User: Which surface of the bacterial enamine deaminase RidA does this nanobody cover?

Target: MSKNITRMNPATLPNAEELGYSQISIVEPGRMAYVSGQVARRPDSSAIPESLEEQTKIAAGNALAALDALGATPDDIAIMRIFMTDLNDAAMAEAFPVILDMLAGTKPSITGVGVAALAEPDLKIEIELTVRLPD

Starting nanobody: QVQLQESGGGLVQAGGSLRLSCAASGSSSRFFIMGWYRQAPGKQRELVAAIYVNGFTEYANSVKGRFTISRDNAANTVYLQMNSLKPEDTAVYYCNVIILRAGLQGDKYWGQGTQVTVSS

Modelled complex:
Amino acid sequence: MSKNITRMNPATLPNAEELGYSQISIVEPGRMAYVSGQVARRPDSSAIPESLEEQTKIAAGNALAALDALGATPDDIAIMRIFMTDLNDAAMAEAFPVILDMLAGTKPSITGVGVAALAEPDLKIEIELTVRLPD
Amino acid sequence: QVQLQESGGGLVQAGGSLRLSCAASGSSSRFFIMGWYRQAPGKQRELVAAIYVNGFTEYANSVKGRFTISRDNAANTVYLQMNSLKPEDTAVYYCNVIILRAGLQGDKYWGQGTQVTVSS
């Protein structure tokens, strides 16, 4: 649990905590890192997988690699933004458990949105992090 | 439209075991979370255990080490193995399922409840 981020789930908002995220994240002053959106591309030239689940695994793995490079953990995520090219109930149900695995029990604020396209036609998901760096 | 069929409740002596089952039907979407809540007379309904579609589990502190939740995704069935039962576990146990929607909100559905009574 991050010392520099307080999660808040007021009763006047829908219950995000039971779904694995928080409605509000209050961040203490400090250095912030803005991680570029991560997609299903590896540092090598591997092909983009067809399945949303596998793309999510790669994108989440890249997000974890960014956290590691920062000396941070998922506890340090203030907000995660999830962009999907075909957002529907089935797609979210396929992708979100992979994201929960990445989060390892931490519950940051999360926004999920559908978009018309990502940078390449075969991309189905992109994960963007805003991180409060540890002191 | 979502239908939940609970079974396995009953009367048991302290220290005994029970296994609750809940079969869910009536949805084309996967059940993101399946779980058990309980409500004793005069008290608020409280979470006992929950299991996510990916196998993550969550337990109330009062039941950790004694209760085990599991699910069969193919059968849309959740189980609660309750060992080392105490009189304090006496309550109506409600099956709960949550369907995750695209907007990261959960549609919740409840069973009718099954009575668990633990005698001393």

Reply: It covers target residues E18 to Y21, the helix running from D89 to D101, and nearby strand residue I110. All structures and binding outcomes here are computed, not measured. Numbering is sequential along each chain, not by antibody convention.

User: Binder L100, in CDR3, rests on target M92 and F96, while Q105 grazes target P14 and L19. Would L100V with Q105N give the target a stronger partner?

Reply: No, a weaker one is predicted. V100 touches target M92 and A93 but not F96, and N105 grazes L19. Valine may be too short to reach the ring.

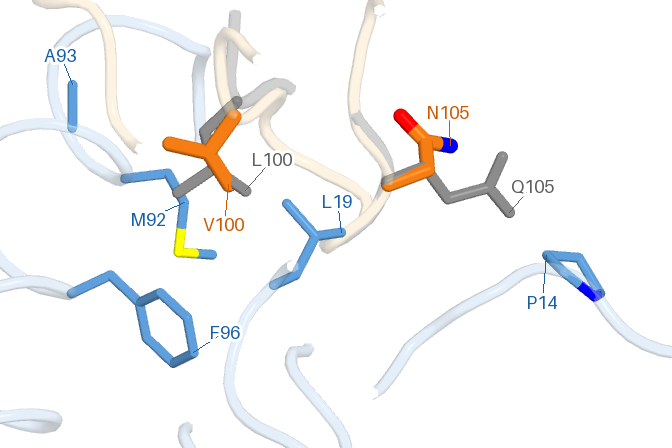
L100V and Q105N near target L19, M92 and F96, with old side chains gray, new ones orange and target residues blue. Each close-up shows one of several predicted models, with close polar atoms joined by dashes; the discussion ignores those that don't recur across predictions.

User: Binder Y52, in CDR2, hydrogen-bonds to the target's E18 backbone and touches target L100; G106 skims target L19. Would binding suffer with Y52R and G106P?

Reply: Yes, predicted binding suffers greatly. R52 keeps target L100 but nears target K107, suggesting repulsion. P106 presses on L19, and binder L104 loses its backbone hydrogen bond to target Y21.

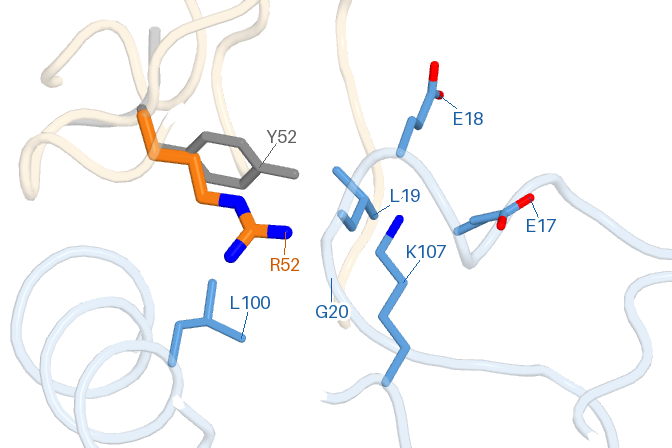
Y52R near target E18, L100 and K107.

User: Binder R101 forms a salt bridge with target D89, and binder L104 nestles among target Y21, M92, F96 and I110. What are R101D and L104F likely to do to binding?

Reply: Likely diminish it sharply. F104 keeps those neighbors and adds target G112, but binder D101 only brushes D89 and M92. Losing the charge pair probably hurts, though the larger ring may too.

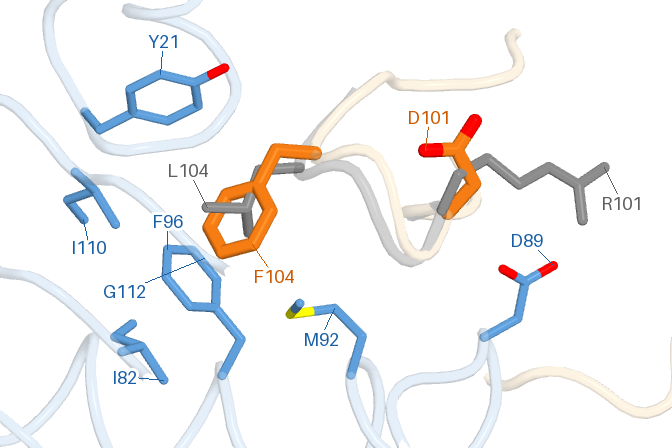
L104F and R101D near target Y21, D89 and F96.

User: Binder F32, in CDR1, contacts target L19, F96, P97 and L100. Would F32Y make a stronger partner, alongside L100F and R101P at the M92 and D89 contacts?

Reply: No, a far weaker one is expected. Y32 shifts to target M92, A93 and F96, and F100 adds target L19. P101 loses the salt bridge, and binder A102 leaves target L87 and N88, suggesting a disturbed loop.

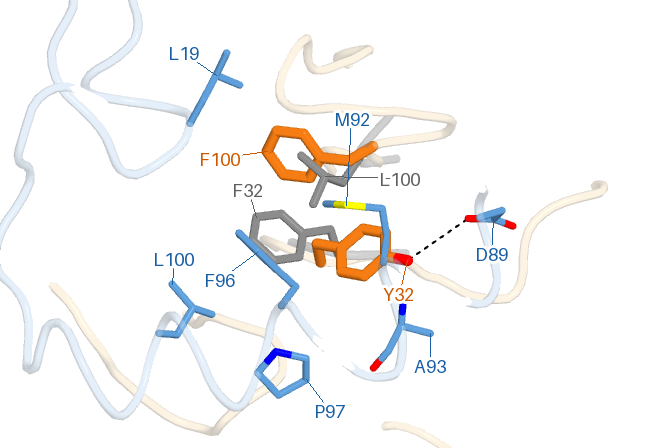
F32Y and L100F near target L19, M92 and F96.

User: Binder I98 lies against target E18. If I98R were made with F32L, removing the ring beside target F96, would binding suffer?

Reply: Yes, severely in the prediction. No reliable binding pose emerges, so contacts cannot show which edit is responsible.

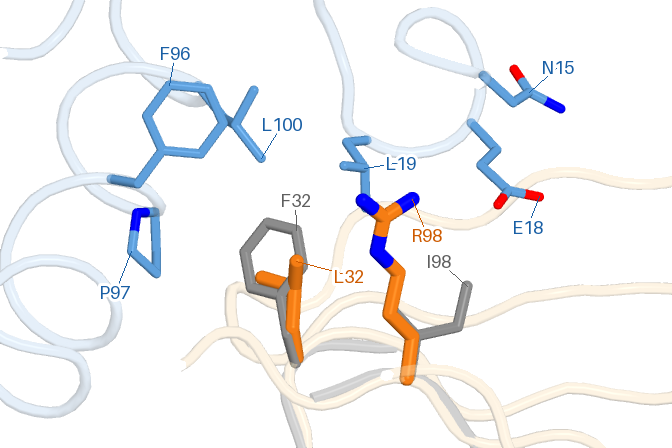
F32L and I98R laid onto the earlier design's pose, near target E18, L19 and F96.

User: What are R101F and G106L likely to do, replacing the bridge to target D89 and the glycine by target L19?

Reply: Likely weaken binding greatly. The nanobody's placement becomes uncertain. Lost charge pairing and a crowded glycine site are both plausible causes.

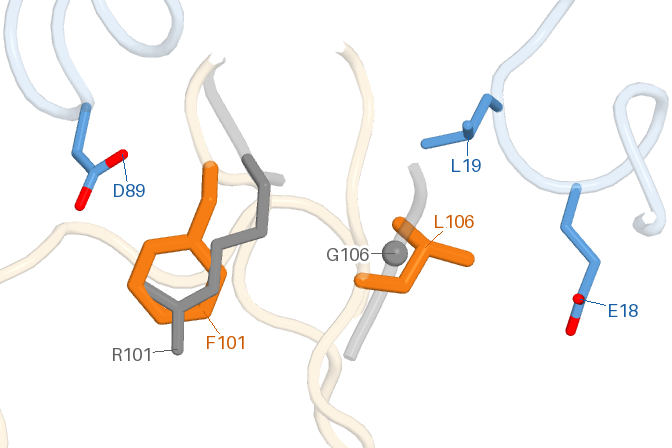
R101F and G106L near target E18, L19 and D89.

User: Y52F removes the hydroxyl that bonds to target E18, and G106E adds an acid beside target L19. Is that a stronger partner?

Reply: No, it is modelled as weaker. F52 touches target L19, G20 and L100 without that bond. E106 meets L19 but may be repelled by E18, and binder L104 again loses its bond to target Y21.

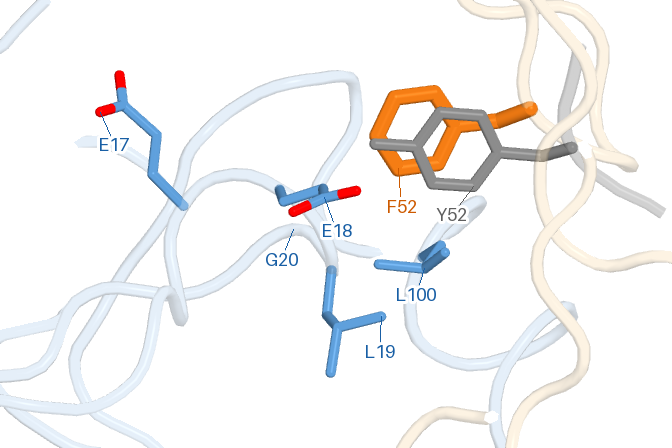
Y52F near target E18, L19, G20 and L100.

User: Would binding suffer with Y52F and G106Y at those same sites, plus L104I at the leucine beside target Y21?

Reply: Yes, a large loss is predicted. There is no dependable pose to explain it or separate the edits.

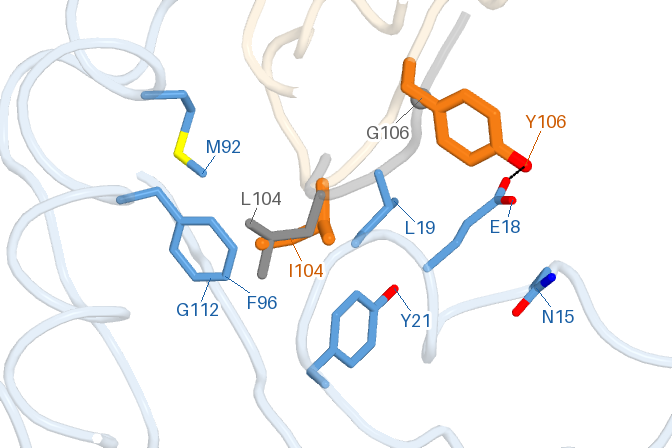
L104I and G106Y near target L19, Y21 and F96.

User: Binder L100 and L104 both lean on target M92 and F96. What would L100K and L104K do to binding?

Reply: Likely reduce it drastically. The pose is unresolved, but burying charges against this hydrophobic patch is probably costly.

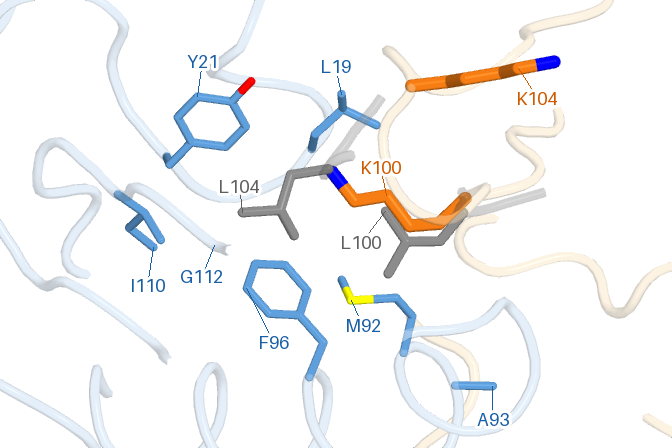
L100K and L104K near target Y21, M92 and F96.

User: Binder F32 and I33 both touch target L19. Do F32K and I33L make a stronger partner?

Reply: No, a much weaker one is predicted, with no trustworthy placement. Lysine may suit the ring's nonpolar surroundings poorly.

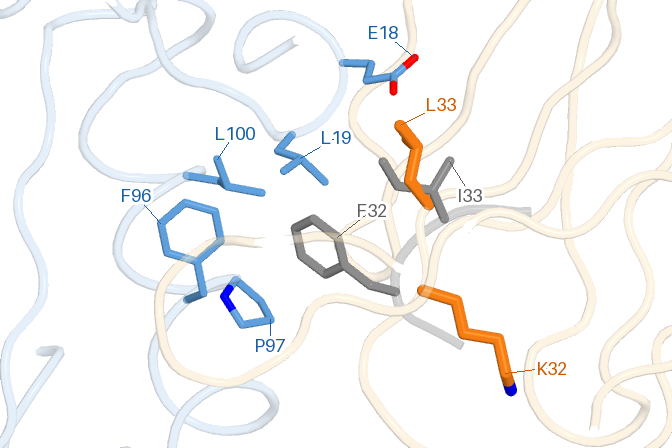
F32K and I33L near target L19, F96 and P97.

User: Binder N54 hydrogen-bonds to target D101 and the P97 backbone. Would binding suffer with N54L, plus I33M and G106N beside target L19?

Reply: Yes, computed binding falls steeply, so the starting design remains the running best. The geometry is uncertain, though leucine's inability to make side-chain hydrogen bonds may contribute.

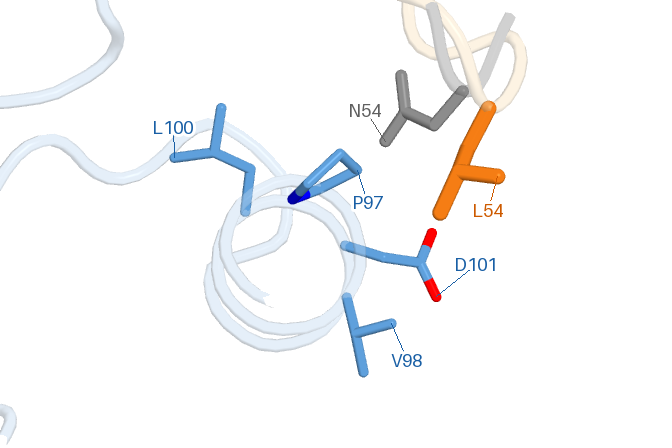
N54L near target P97 and D101.

User: Binder S29 hardly reaches target D89, and V53 sits on target P97. What are S29L and V53I likely to do?

Reply: Likely enhance binding, and both enter the running best. L29 lies against target D89 and A90, while I53 keeps P97. Extra coverage of the helix may explain the gain, though neither edit is tested alone.

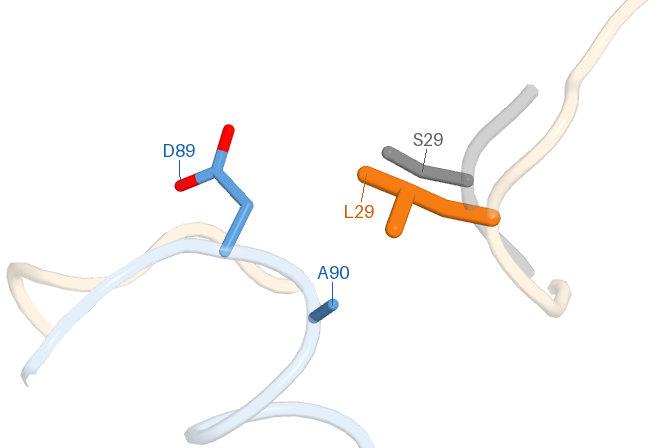
S29L near target D89 and A90.

User: Binder R30 bonds to the target's A93 backbone, and F56 now rests on target A104. Do R30S and F56D give a stronger partner than the running best?

Reply: No, a roughly equivalent one is predicted, so neither is kept. Both new residues lack stable target contacts, suggesting the old contacts contribute little.

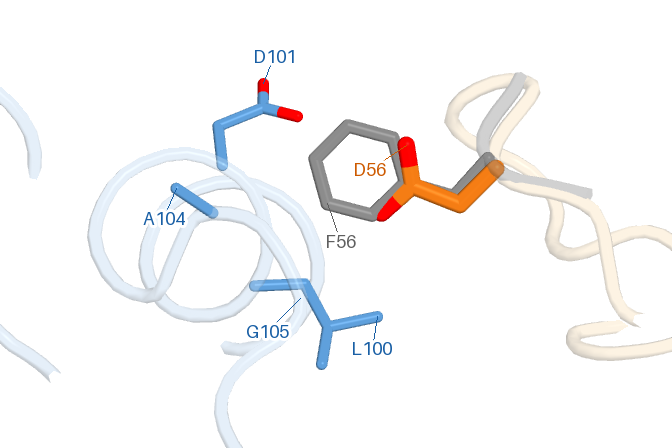
F56D near target D101, A104 and G105.

User: Binder L29 covers target D89 and A90, E58 pairs with target K107, and G106 skims target L19. Would L29I, E58D and G106R hurt binding?

Reply: Yes, badly, by the prediction. No pose is convincing, so the cause is unclear, although every step replacing G106 so far fares worse.

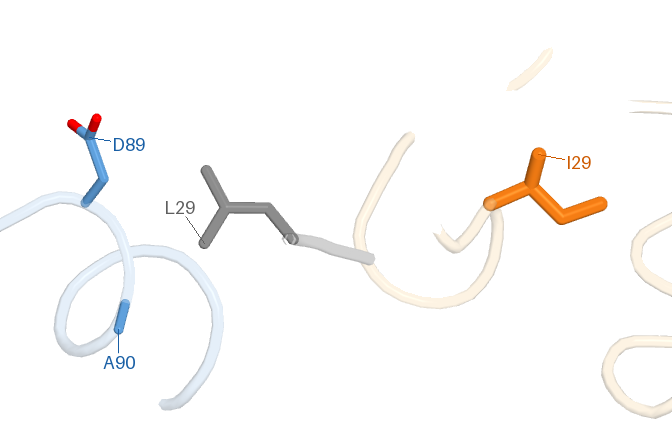
L29I laid onto the earlier design's pose, near target D89 and A90.

User: What should R30K and I33V do, given binder R30's bond to target A93 and I33's contact with target L19?

Reply: Likely improve binding, and both are carried forward. K30 has no lasting contact, and V33 just brushes target E18. Binder Y52 moves its backbone bond from target E18 to E17 and settles against E18 and L19, perhaps because the smaller valine leaves room.

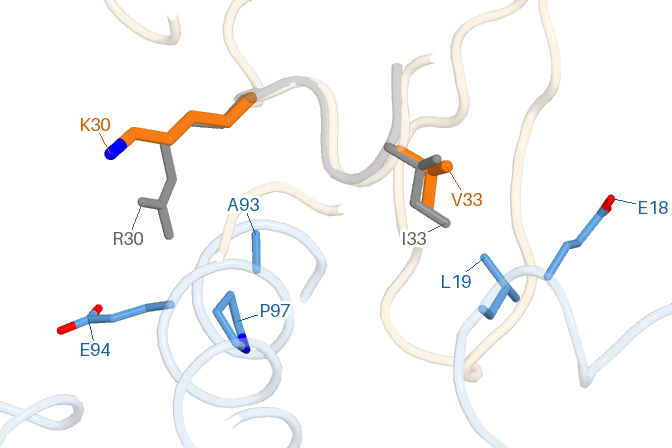
I33V and R30K near target E18, L19 and A93.

User: Binder F32 now touches target L19, F96 and L100, and R101 still pairs with target D89. Would F32P and R101G make a stronger partner?

Reply: No, a far weaker one is computed. P32 makes no consistent contact, G101 loses the bridge, and binder L104 leaves target F96. New contacts elsewhere, including binder Y52 with target K107, apparently cannot compensate.

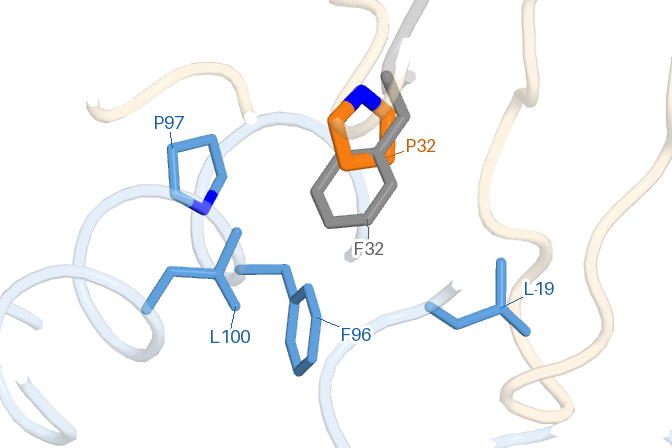
F32P near target L19, F96 and L100.

User: Binder G103 has no stable contact, and Q105 grazes target P14 and L19. Would binding suffer with G103S and Q105T, plus F32L at that same ring?

Reply: No, predicted binding actually improves, making this the running best. L32 keeps target L19 and F96, S103 stays unengaged, and T105 grazes L19. Binder I98 gains L19 as binder L100 loses it. These contacts do not clearly explain the gain, but F32L's earlier poor showing may reflect I98R or the different background.

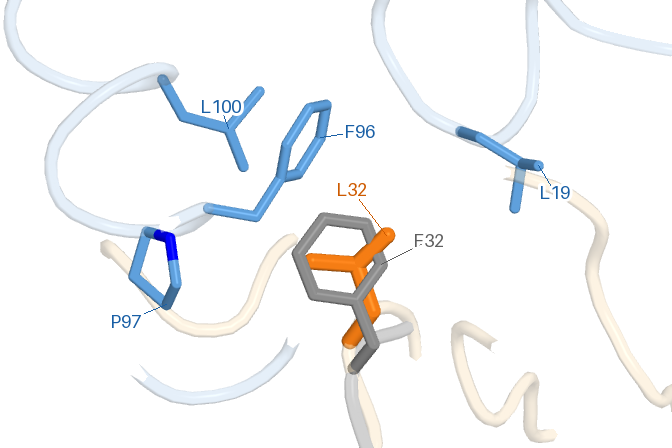
F32L near target L19, F96 and L100.

User: Which design is best overall?

Reply: The one carrying S29L, R30K, F32L, I33V, V53I, G103S and Q105T. It is predicted to bind far better than the start, with a confidently modelled interface.

Its sequence: QVQLQESGGGLVQAGGSLRLSCAASGSSLKFLVMGWYRQAPGKQRELVAAIYINGFTEYANSVKGRFTISRDNAANTVYLQMNSLKPEDTAVYYCNVIILRASLTGDKYWGQGTQVTVSS

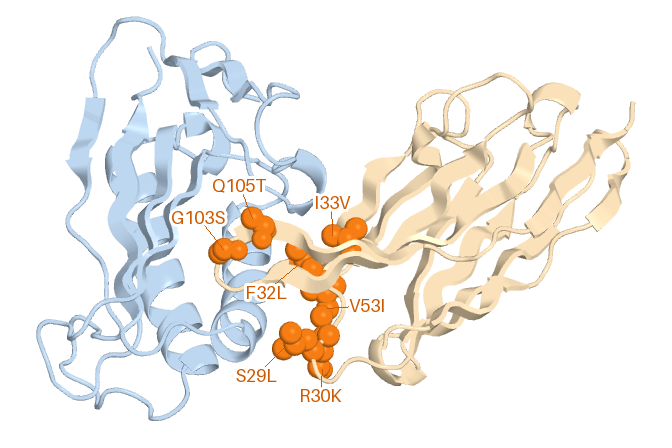
The final complex, with the target pale blue, the binder pale orange and side chains that differ from the start as orange spheres.

User: What does this target want from a binder?

Reply: The predictions favor a hydrophobic center: binder L100 and L104 on target M92 and F96, with leucine or phenylalanine at binder 32 against target L19 and F96. Nonpolar L29 and I53 extend the binder's coverage along the helix, and a small valine suits position 33.

Around that center, they favor keeping the salt bridge from binder R101 to target D89, and hydrogen-bonding side chains at binder Y52 and N54. Binder E58 and K108 also pair with target K107 and E18, though their importance is less clear, while positions 30 and 56 look tolerant.

Because edits come in groups, individual lessons remain inferences. Still, the predictions disfavor charges in the hydrophobic center, like charges near target E18, D89 or K107, proline at binder 32 or 101, and any of the tested replacements for binder G106.